# Shaping a helical minibinder to an EIIA surface

This site mixes leucine, isoleucine and tyrosine side chains with histidines and charged groups, so a binder must cover oily surface without leaving polar atoms stranded. The target is the ascorbate-specific PTS system EIIA component from Lachnospiraceae, and the binder has 94 residues. Every complex here is a computed model, and every binding outcome is a prediction rather than a measurement.

Target sequence: MDKILNKSHIRIKEKAADWEEAIRKAGAVLVEAGSIRPAYVEKMIQSVRELGPYIVIMPGFALAHAAPCEEVLKSDVALITLESPVEFGSPNDPVSVVLCLGCTDSTSHLDTLSGIAETLLAEEKMEQISRAESAEEVLRIMSGETDVPA

Starting binder: SRFRERLREFLEEVERFERFEPEARSLFDFIGVMIIIMRERRRRGGEEDEDEFEEEEERIIELVRRIFEVYGIDDEELEERYIEEVREIIRLLQ

Folding the sequences together gives this model.
């Protein structure tokens, strides 16, 4: 199975003082991987400033992204969990999980976003991810379609 | 399904509108995701609070209005048409 999320792109219990820092920390994973340039992270933050916290799409979860552009060098995904949740100003606050997405083209953008959202809505996966203690645990939750005993 | 076909038709219409910057088009894709989440919550919840459903619809409509404002699209007829199409798509979830 092709994995959309690498273990190296998962950071657990990150500290962020506010939503901007949370997005920067999630985006930094992709910058360090060489998948996006720092300017793309700034685009994501600016979108929230201009349009409000629309990226907080379910309780506790923000999906940081911006339009495909030349600042995206390859399609990639990063996920962080926060040691202390942050407020975006959304009805879905507070946020404890931030996923950062870079896509090189718009055709796969909607499919990728929809697939992530549908996966996280299934079977309380968001709550399990927020409590995960390792990147491997997050990968099992995200990639497992089978029932997993508690 | 009829919901997914109607949503795709709307998003294809948005993509053909040449005056939108890539950022605005991407935001409409995200609106599609927000509507898909509404669908999944309704299917999963069973007894979803109708007030919460209506509040989410209004949040999506407000985002449409913000997109037209932020990206300088001065076309009230198009804006109202897009809002009505979004409401029609959301009504398919009921």
């Amino acid at each position: 199975m092709d994995k959309i999320l690498n273990k190296s792109h998962i950071r657990i219990k990150e500290k962020a003082a506010d939503w901007e820092e949370a997005i920067r920390k999630a985006g930094a994973v992709l910058v360090e991987a060489g998948s996006i340039r720092p300017a793309y992270v700034e685009k994501m933050i600016q979108s929230v400033r201009e349009l409000g916290p629309y990226i907080v799409i379910m309780p506790g979860f923000a999906l940081a992204h911006a339009a495909p552009c030349e600042e995206v060098l390859k399609s990639d995904v990063a996920l962080i969990t926060l040691e202390s949740p942050v407020e975006f100003g959304s009805p879905n606050d507070p946020v404890s999980v931030v996923l950062c997405l870079g896509c090189t083209d718009s055709t796969s953008h909607l499919d990728t976003l929809s697939g992530i959202a549908e996966t996280l809505l299934a079977e309380e996966k968001m709550e399990q991810i927020s409590r995960a203690e390792s990147a491997e645990e997050v990968l099992r939750i995200m990639s497992g379609e089978t029932d997993v005993p508690a | 399904s009829r919901f997914r076909e109607r949503l795709r038709e709307f998003l294809e219409e948005v993509e053909r509108f040449e005056r939108f910057e890539p950022e605005a088009r991407s935001l409409f894709d995200f609106i599609g995701v927000m509507i898909i989440i509404m669908r999944e919550r309704r299917r999963r919840g069973g007894e979803e609070d109708e007030d919460e459903f209506e509040e989410e619809e209004e949040r999506i409509i407000e985002l449409v209005r913000r997109i037209f404002e932020v990206y300088g699209i001065d076309d009230e007829e198009l804006e109202e048409r897009y809002i009505e199409e979004v409401r029609e798509i959301i009504r398919l979830l009921q």

The binder's second helix lies across the site, the third runs alongside it, and the first contributes a salt bridge. Mutations always refer to the binder, and each design is built on and compared with the current lead, initially the starting sequence.

## The second helix and its neighbors

What follows from Asp29→Glu/Met34→Ile/Glu47→Arg? The design is a better predicted binder and becomes the current lead. Glu29 only grazes the target's His109 and Leu110, much as aspartate did. Ile34 brushes the target's Tyr54 and Ile57, where methionine had no lasting contact, and loop position 47 stays clear. The binder's Arg41 and Val70 also gain packing on the target's Leu121 and Glu50, respectively. These small shifts single out no one mutation.

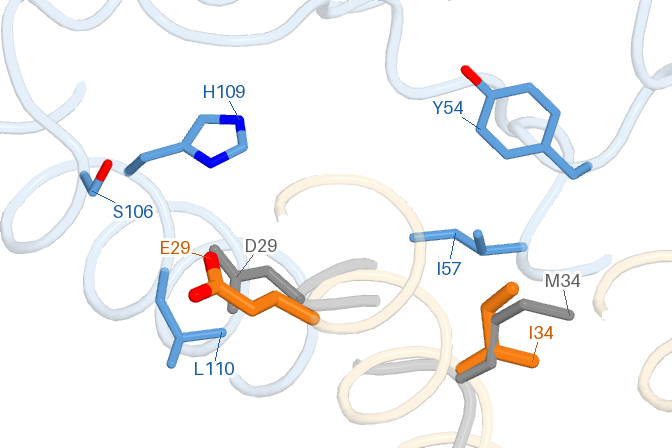
Asp29→Glu and Met34→Ile near the target's Tyr54, Ile57, His109 and Leu110, with old side chains gray, new ones orange and target residues blue. Dashes in these pictures mark polar contacts in a single prediction; some don't hold up in repeat predictions, and the text doesn't count them.

How does Ser26→Val/Val33→Leu compare? Predicted affinity is higher, and this design becomes the current lead, retaining the earlier mutations. Serine touched the target's Ala67, while valine also covers Ala66. Leu33 extends beyond valine's contact with the target's Leu113 to Ile57, Leu110 and Ser114. Both mutations add nonpolar surface against largely nonpolar partners, a plausible shared benefit. The binder's Glu29 now hydrogen-bonds to the target's Ser108, although Phe30 gives up its contact with the target's Leu113.

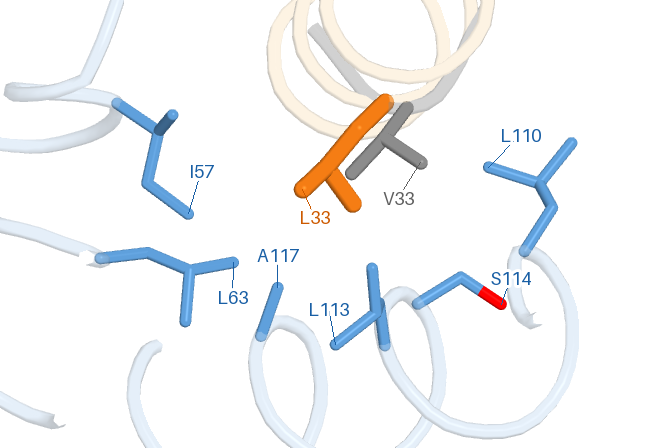
Val33→Leu among the target's Ile57, Leu110, Leu113 and Ser114.

What about Glu58→Asp/Leu63→Val, in the third helix? This is a far poorer predicted binder. The binder's Leu63 rested on the target's Leu51 and Tyr54, and valine reaches neither. Position 58 makes no lasting contact either way, so the lost packing is the visible suspect, though both new residues also suit helices less well.

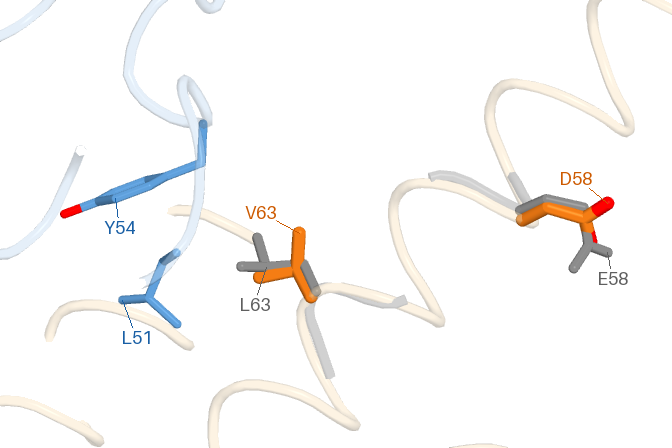
Leu63→Val and Glu58→Asp, with the target's Leu51 and Tyr54.

## The middle of the interface and its rim

Where does Phe30→Ala/Glu40→Arg leave the binder? Its predicted affinity is much lower. The phenylalanine ring lay against the target's Tyr54, Ile55, Ile57, Leu63 and His65, whereas alanine touches only Tyr54. Arg40 removes a like-charge pairing with the target's Glu118 but forms no salt bridge to it. Any electrostatic relief seems too small to repay the missing ring.

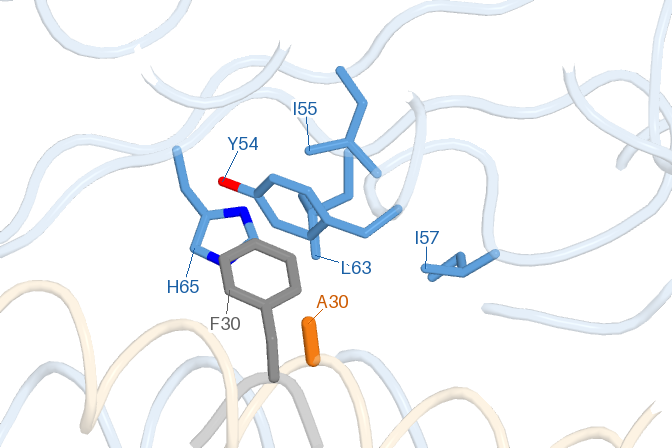
Phe30→Ala beside the target's Tyr54, Ile55, Ile57, Leu63 and His65.

And Phe30→Ala/Glu56→Leu? Again the design is a far poorer predicted binder, this time with no reliable placement on the target. Glu56, in the third helix, had no lasting contact to lose. Two setbacks sharing Ala30 point toward the ring's removal.

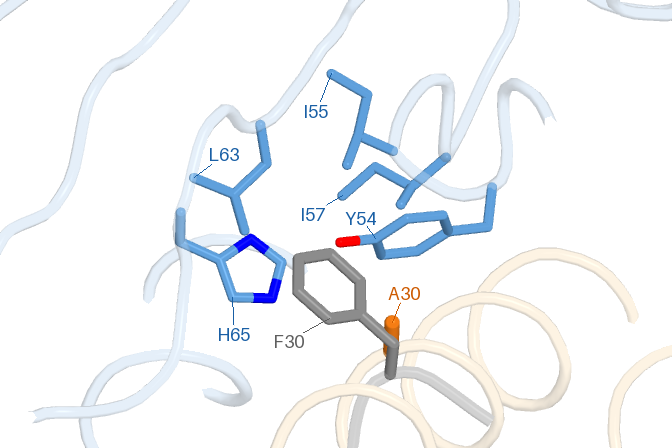
Phe30→Ala with the target's Tyr54, Ile55, Ile57, Leu63 and His65.

How does Ile37→Asn/Glu69→Arg fare? Predicted affinity is much lower, and the binding orientation is uncertain. Ile37 packed against the target's Ile57, Met58 and Ala117, while Glu69 stood clear. An amide in that oily setting would probably shed water without finding good replacement hydrogen bonds.

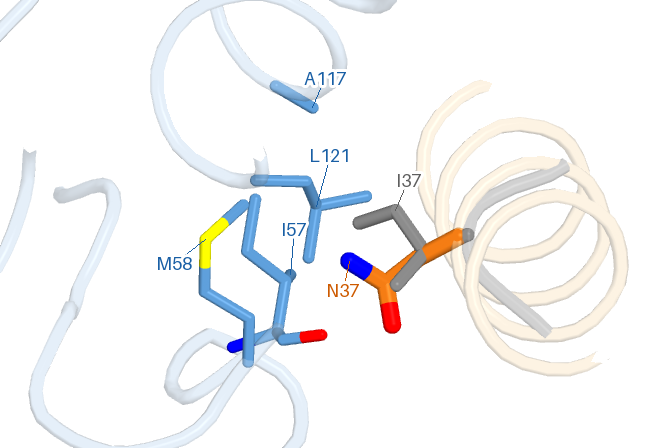
Ile37→Asn, superimposed on the earlier design's pose, near the target's Ile57, Met58 and Ala117.

What is the effect of Pro22→Asp/Glu23→Asp/Glu56→Leu? Predicted affinity is about the same, so the current lead stays. Asp23 keeps the salt bridge to the target's Lys43 but loses glutamate's packing there and on Ala67. Position 22 remains a glancing contact, and Leu56 gains packing on the target's Pro91. Either these edges are forgiving or gains offset losses. Leu56 is tolerable here, which strengthens the earlier case against Ala30.

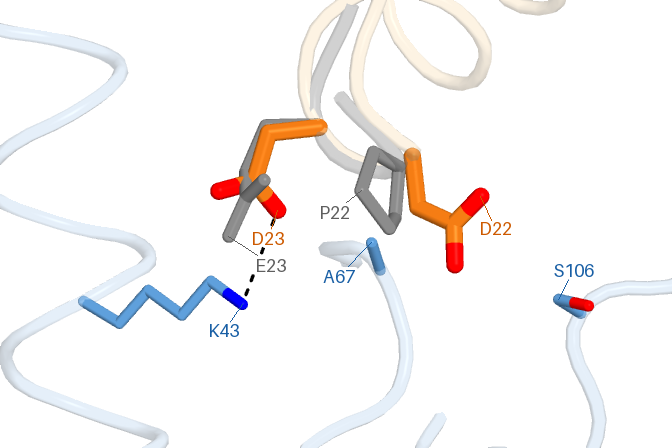
Glu23→Asp and Pro22→Asp near the target's Lys43, Ala67 and Ser106.

What happens with Arg4→Tyr/Arg66→Val? The result is a far poorer predicted binder whose position is unresolved. Arg4, in the first helix, formed a salt bridge with the target's Glu118. Arg66, in the third, hydrogen-bonded to the backbone of the target's Glu50 and lay against Leu51. Tyrosine lacks the charge and valine cannot donate a side-chain hydrogen bond, so either loss could matter.

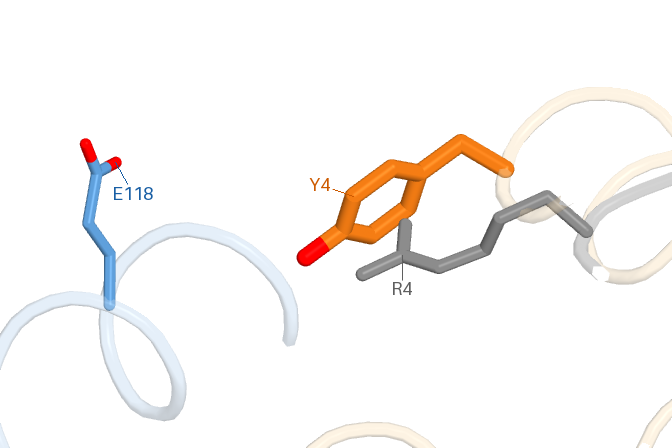
Arg4→Tyr beside the target's Glu118.

## Along the second helix

How does Phe30→Ala/Ile37→Asn/Glu40→Arg perform? Predicted affinity is much lower, and no dependable complex emerges. Phe30 and Ile37 both packed on the target's Ile57, so replacing them presumably strips a continuous hydrophobic patch. Reversing the charge near the target's Glu118 brings no rescue.

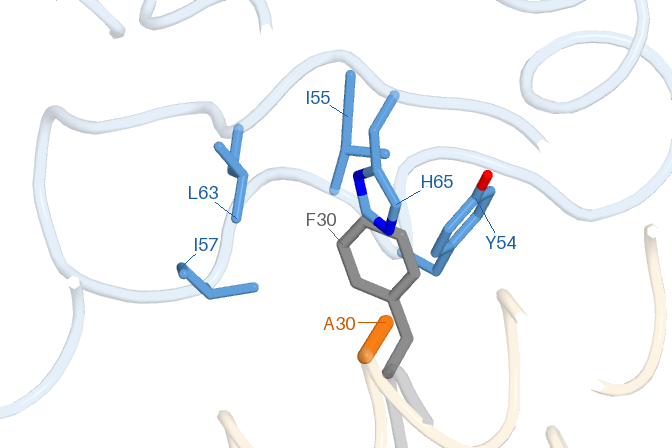
Phe30→Ala facing the target's Tyr54, Ile55, Ile57, Leu63 and His65.

What comes of Ile37→Asn/Glu40→Arg/Leu63→Val? It is a far poorer predicted binder, with no trustworthy pose. The ring at position 30 remains, but the side chains that covered the target's Met58 and Ala117 on one side, and Leu51 on the other, are replaced. The ring alone appears insufficient.

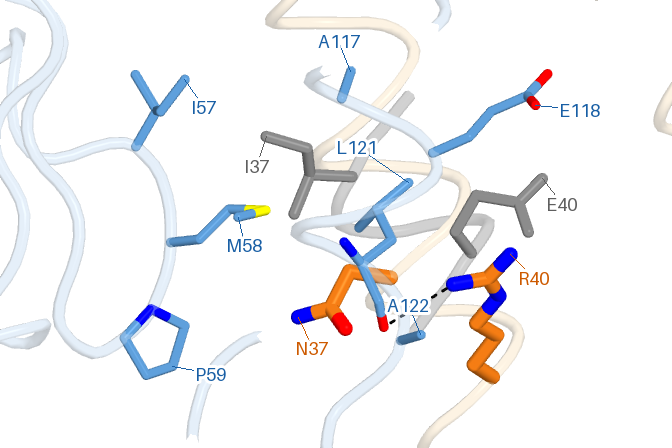
Ile37→Asn and Glu40→Arg near the target's Ile57, Met58, Ala117, Glu118 and Leu121.

And Ile37→Asn/Phe53→Ile/Glu56→Leu? Predicted affinity is again much lower, with the placement in doubt. Neither Phe53 nor Glu56 consistently touched the target, although replacing Phe53 might disturb the binder's own fold. Asn37 recurs in these unresolved complexes, suggesting that this position needs a hydrophobic side chain.

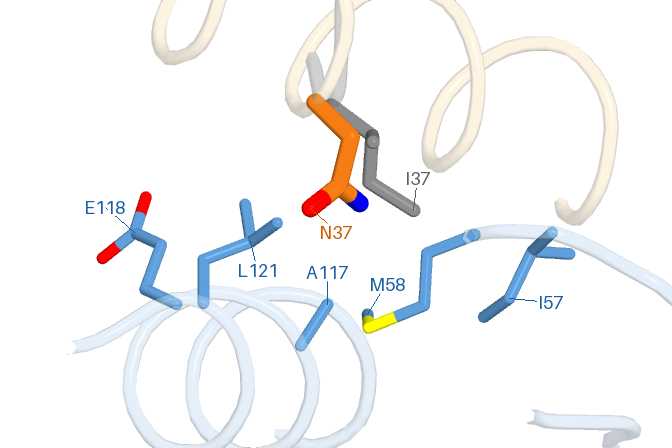
Ile37→Asn, overlaid on the earlier design's pose, with the target's Ile57, Met58 and Ala117.

## Around the target's Leu110 and Glu118

What does Leu11→Glu/Leu33→Tyr/Leu63→His do? It gives a far poorer predicted binder that sits differently on the target. Tyr33 retains the target's Leu113 and Ser114 but loses Ile57 and Leu110. His63 leaves the target's Leu51 and Tyr54 for Ile57, while position 11 still skims Leu110. Rigid, more polar rings may fit badly where leucines sat, and Glu11 could also unsettle the helical bundle.

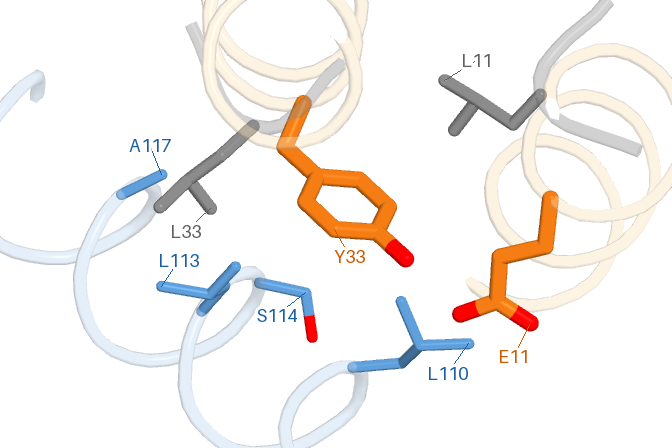
Leu33→Tyr and Leu11→Glu, with the old binder overlaid on the new pose, near the target's Leu110, Leu113 and Ser114.

How does the first helix respond to Leu11→Phe/Glu15→Pro? Predicted affinity is much lower. Position 11 loses only a faint touch on the target's Leu110, and position 15 has no lasting contact, so direct interactions explain little. Proline may distort the helix, which would fit distant losses such as the binder's Arg44 releasing the backbone of the target's Glu118.

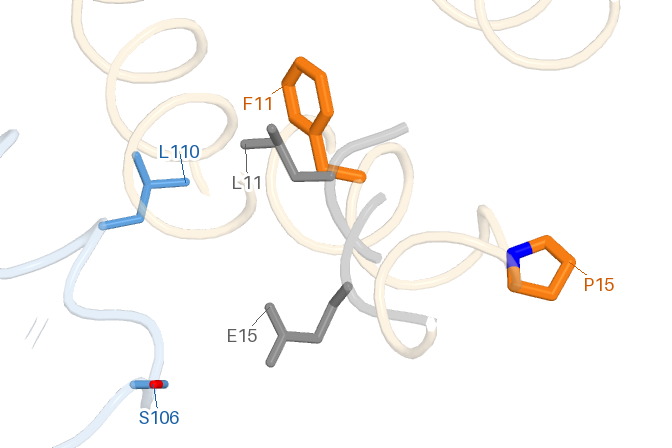
Leu11→Phe and Glu15→Pro, with the target's Ser106 and Leu110.

Where does Arg4→Glu/Glu40→Asp stand? It is a far poorer predicted binder. Glu4 abandons the salt bridge with the target's Glu118. Asp40 withdraws from that same acid while still touching the target's Leu121. As with Tyr4, losing the positive partner for Glu118 is a plausible cost, though neither design isolates it.

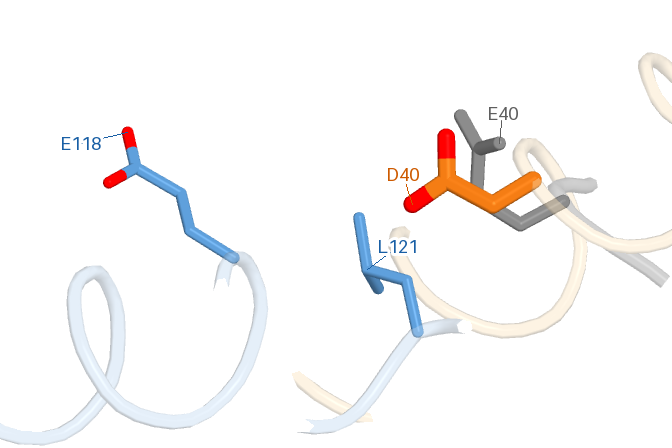
Glu40→Asp beside the target's Glu118 and Leu121.

## Around the target's Tyr54 and histidines

What results from Arg59→Tyr/Leu63→Ala? Predicted affinity is lower. Tyr59 keeps arginine's contact with the target's Pro91 and adds Tyr54. Ala63 touches Tyr54 and hydrogen-bonds to it through the backbone, but no longer reaches the target's Leu51. The setback is milder than with Val63, so side-chain size cannot be the whole explanation; Tyr59 may partly compensate.

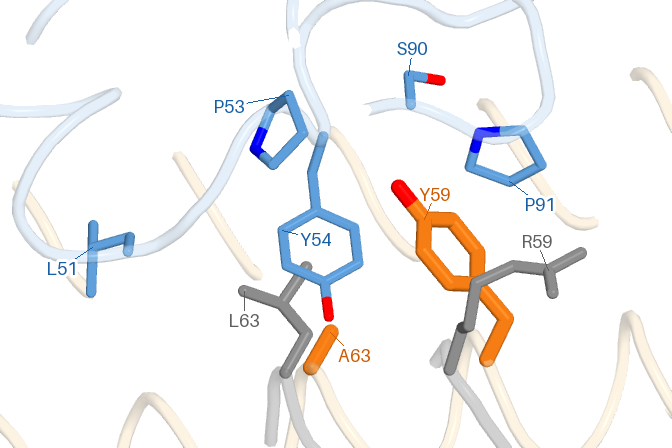
Arg59→Tyr and Leu63→Ala near the target's Leu51, Tyr54 and Pro91.

How does Val26→Asp/Glu56→Tyr turn out? The design is a far poorer predicted binder. Asp26 hydrogen-bonds to the target's His65 and His109, and Tyr56 to its Asn92. However, position 26 loses the target's Ala66, and the binder's Glu23 loses its salt bridge to Lys43. The new bonds may not repay those losses and the cost of pulling a carboxylate out of water.

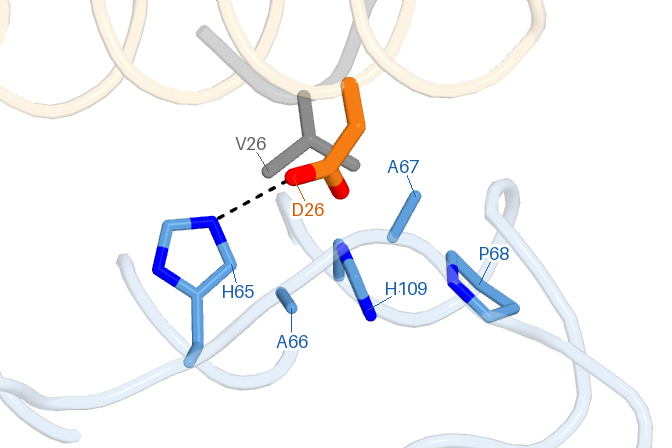
Val26→Asp among the target's His65, Ala66, Ala67 and His109.

What about Phe30→Asn/Val70→Lys? Predicted affinity is lower. Asn30 touches the target's Tyr54 and hydrogen-bonds to its backbone, but gives up the ring's other contacts. Lys70 keeps valine's contact with the target's Leu51 and adds a salt bridge to Glu50, while the binder's Arg66 loses its bond there. The new polar interactions may explain why the drop is smaller than with Ala30.

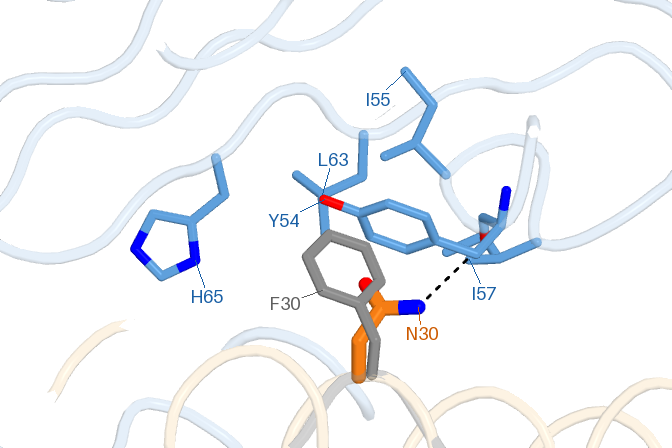
Phe30→Asn beside the target's Tyr54, Ile55, Ile57, Leu63 and His65.

What is the consequence of Glu29→Asp/Ile36→Leu? Predicted affinity is much lower. Aspartate, a methylene shorter, loses the hydrogen bond to the target's Ser108. Leu36 merely brushes the target's Leu110 and Ser114, where isoleucine packed, and the binder's Glu23 loses its salt bridge. Both swaps preserve chemical character, so reach and branching probably matter.

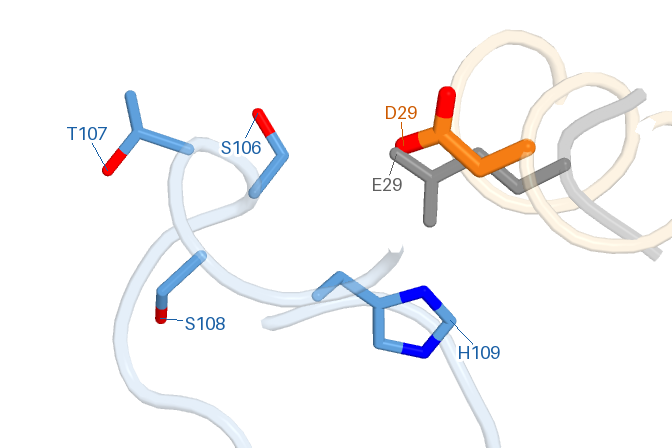
Glu29→Asp beside the target's Ser106, Thr107, Ser108 and His109.

## What the site asks of a binder

The best design overall is the second, carrying Ser26→Val/Asp29→Glu/Val33→Leu/Met34→Ile/Glu47→Arg. Its interface is confidently modeled, and its predicted affinity is much higher than the starting binder's.

Final binder: SRFRERLREFLEEVERFERFEPEARVLFEFIGLIIIIMRERRRRGGREDEDEFEEEEERIIELVRRIFEVYGIDDEELEERYIEEVREIIRLLQ

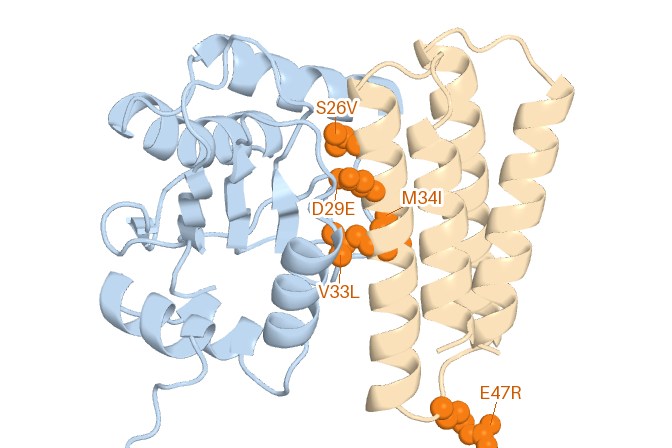
The final complex, with the target pale blue, the binder pale orange and side chains that differ from the start as orange spheres.

The predictions favor a hydrophobic stripe on the binder's second helix: an aromatic ring at 30, leucine at 33 and isoleucine at 37, all meeting the target's Ile57. Valine at 26 covers the target's alanines, isoleucine at 36 meets its Leu110, and leucine at 63 spans its Leu51 and Tyr54.

Around that core, they favor polar side chains with suitable reach: Arg4 for the target's Glu118, Glu29 for its Ser108, Arg66 for its Glu50 backbone, and an acid at 23 for its Lys43.

They disfavor shrinking the core residues, making them polar, or putting proline in the first helix, and added hydrogen bonds do not appear to replace lost packing. Because every design changes several residues, these preferences are inferences, best supported at positions 30, 37 and 63.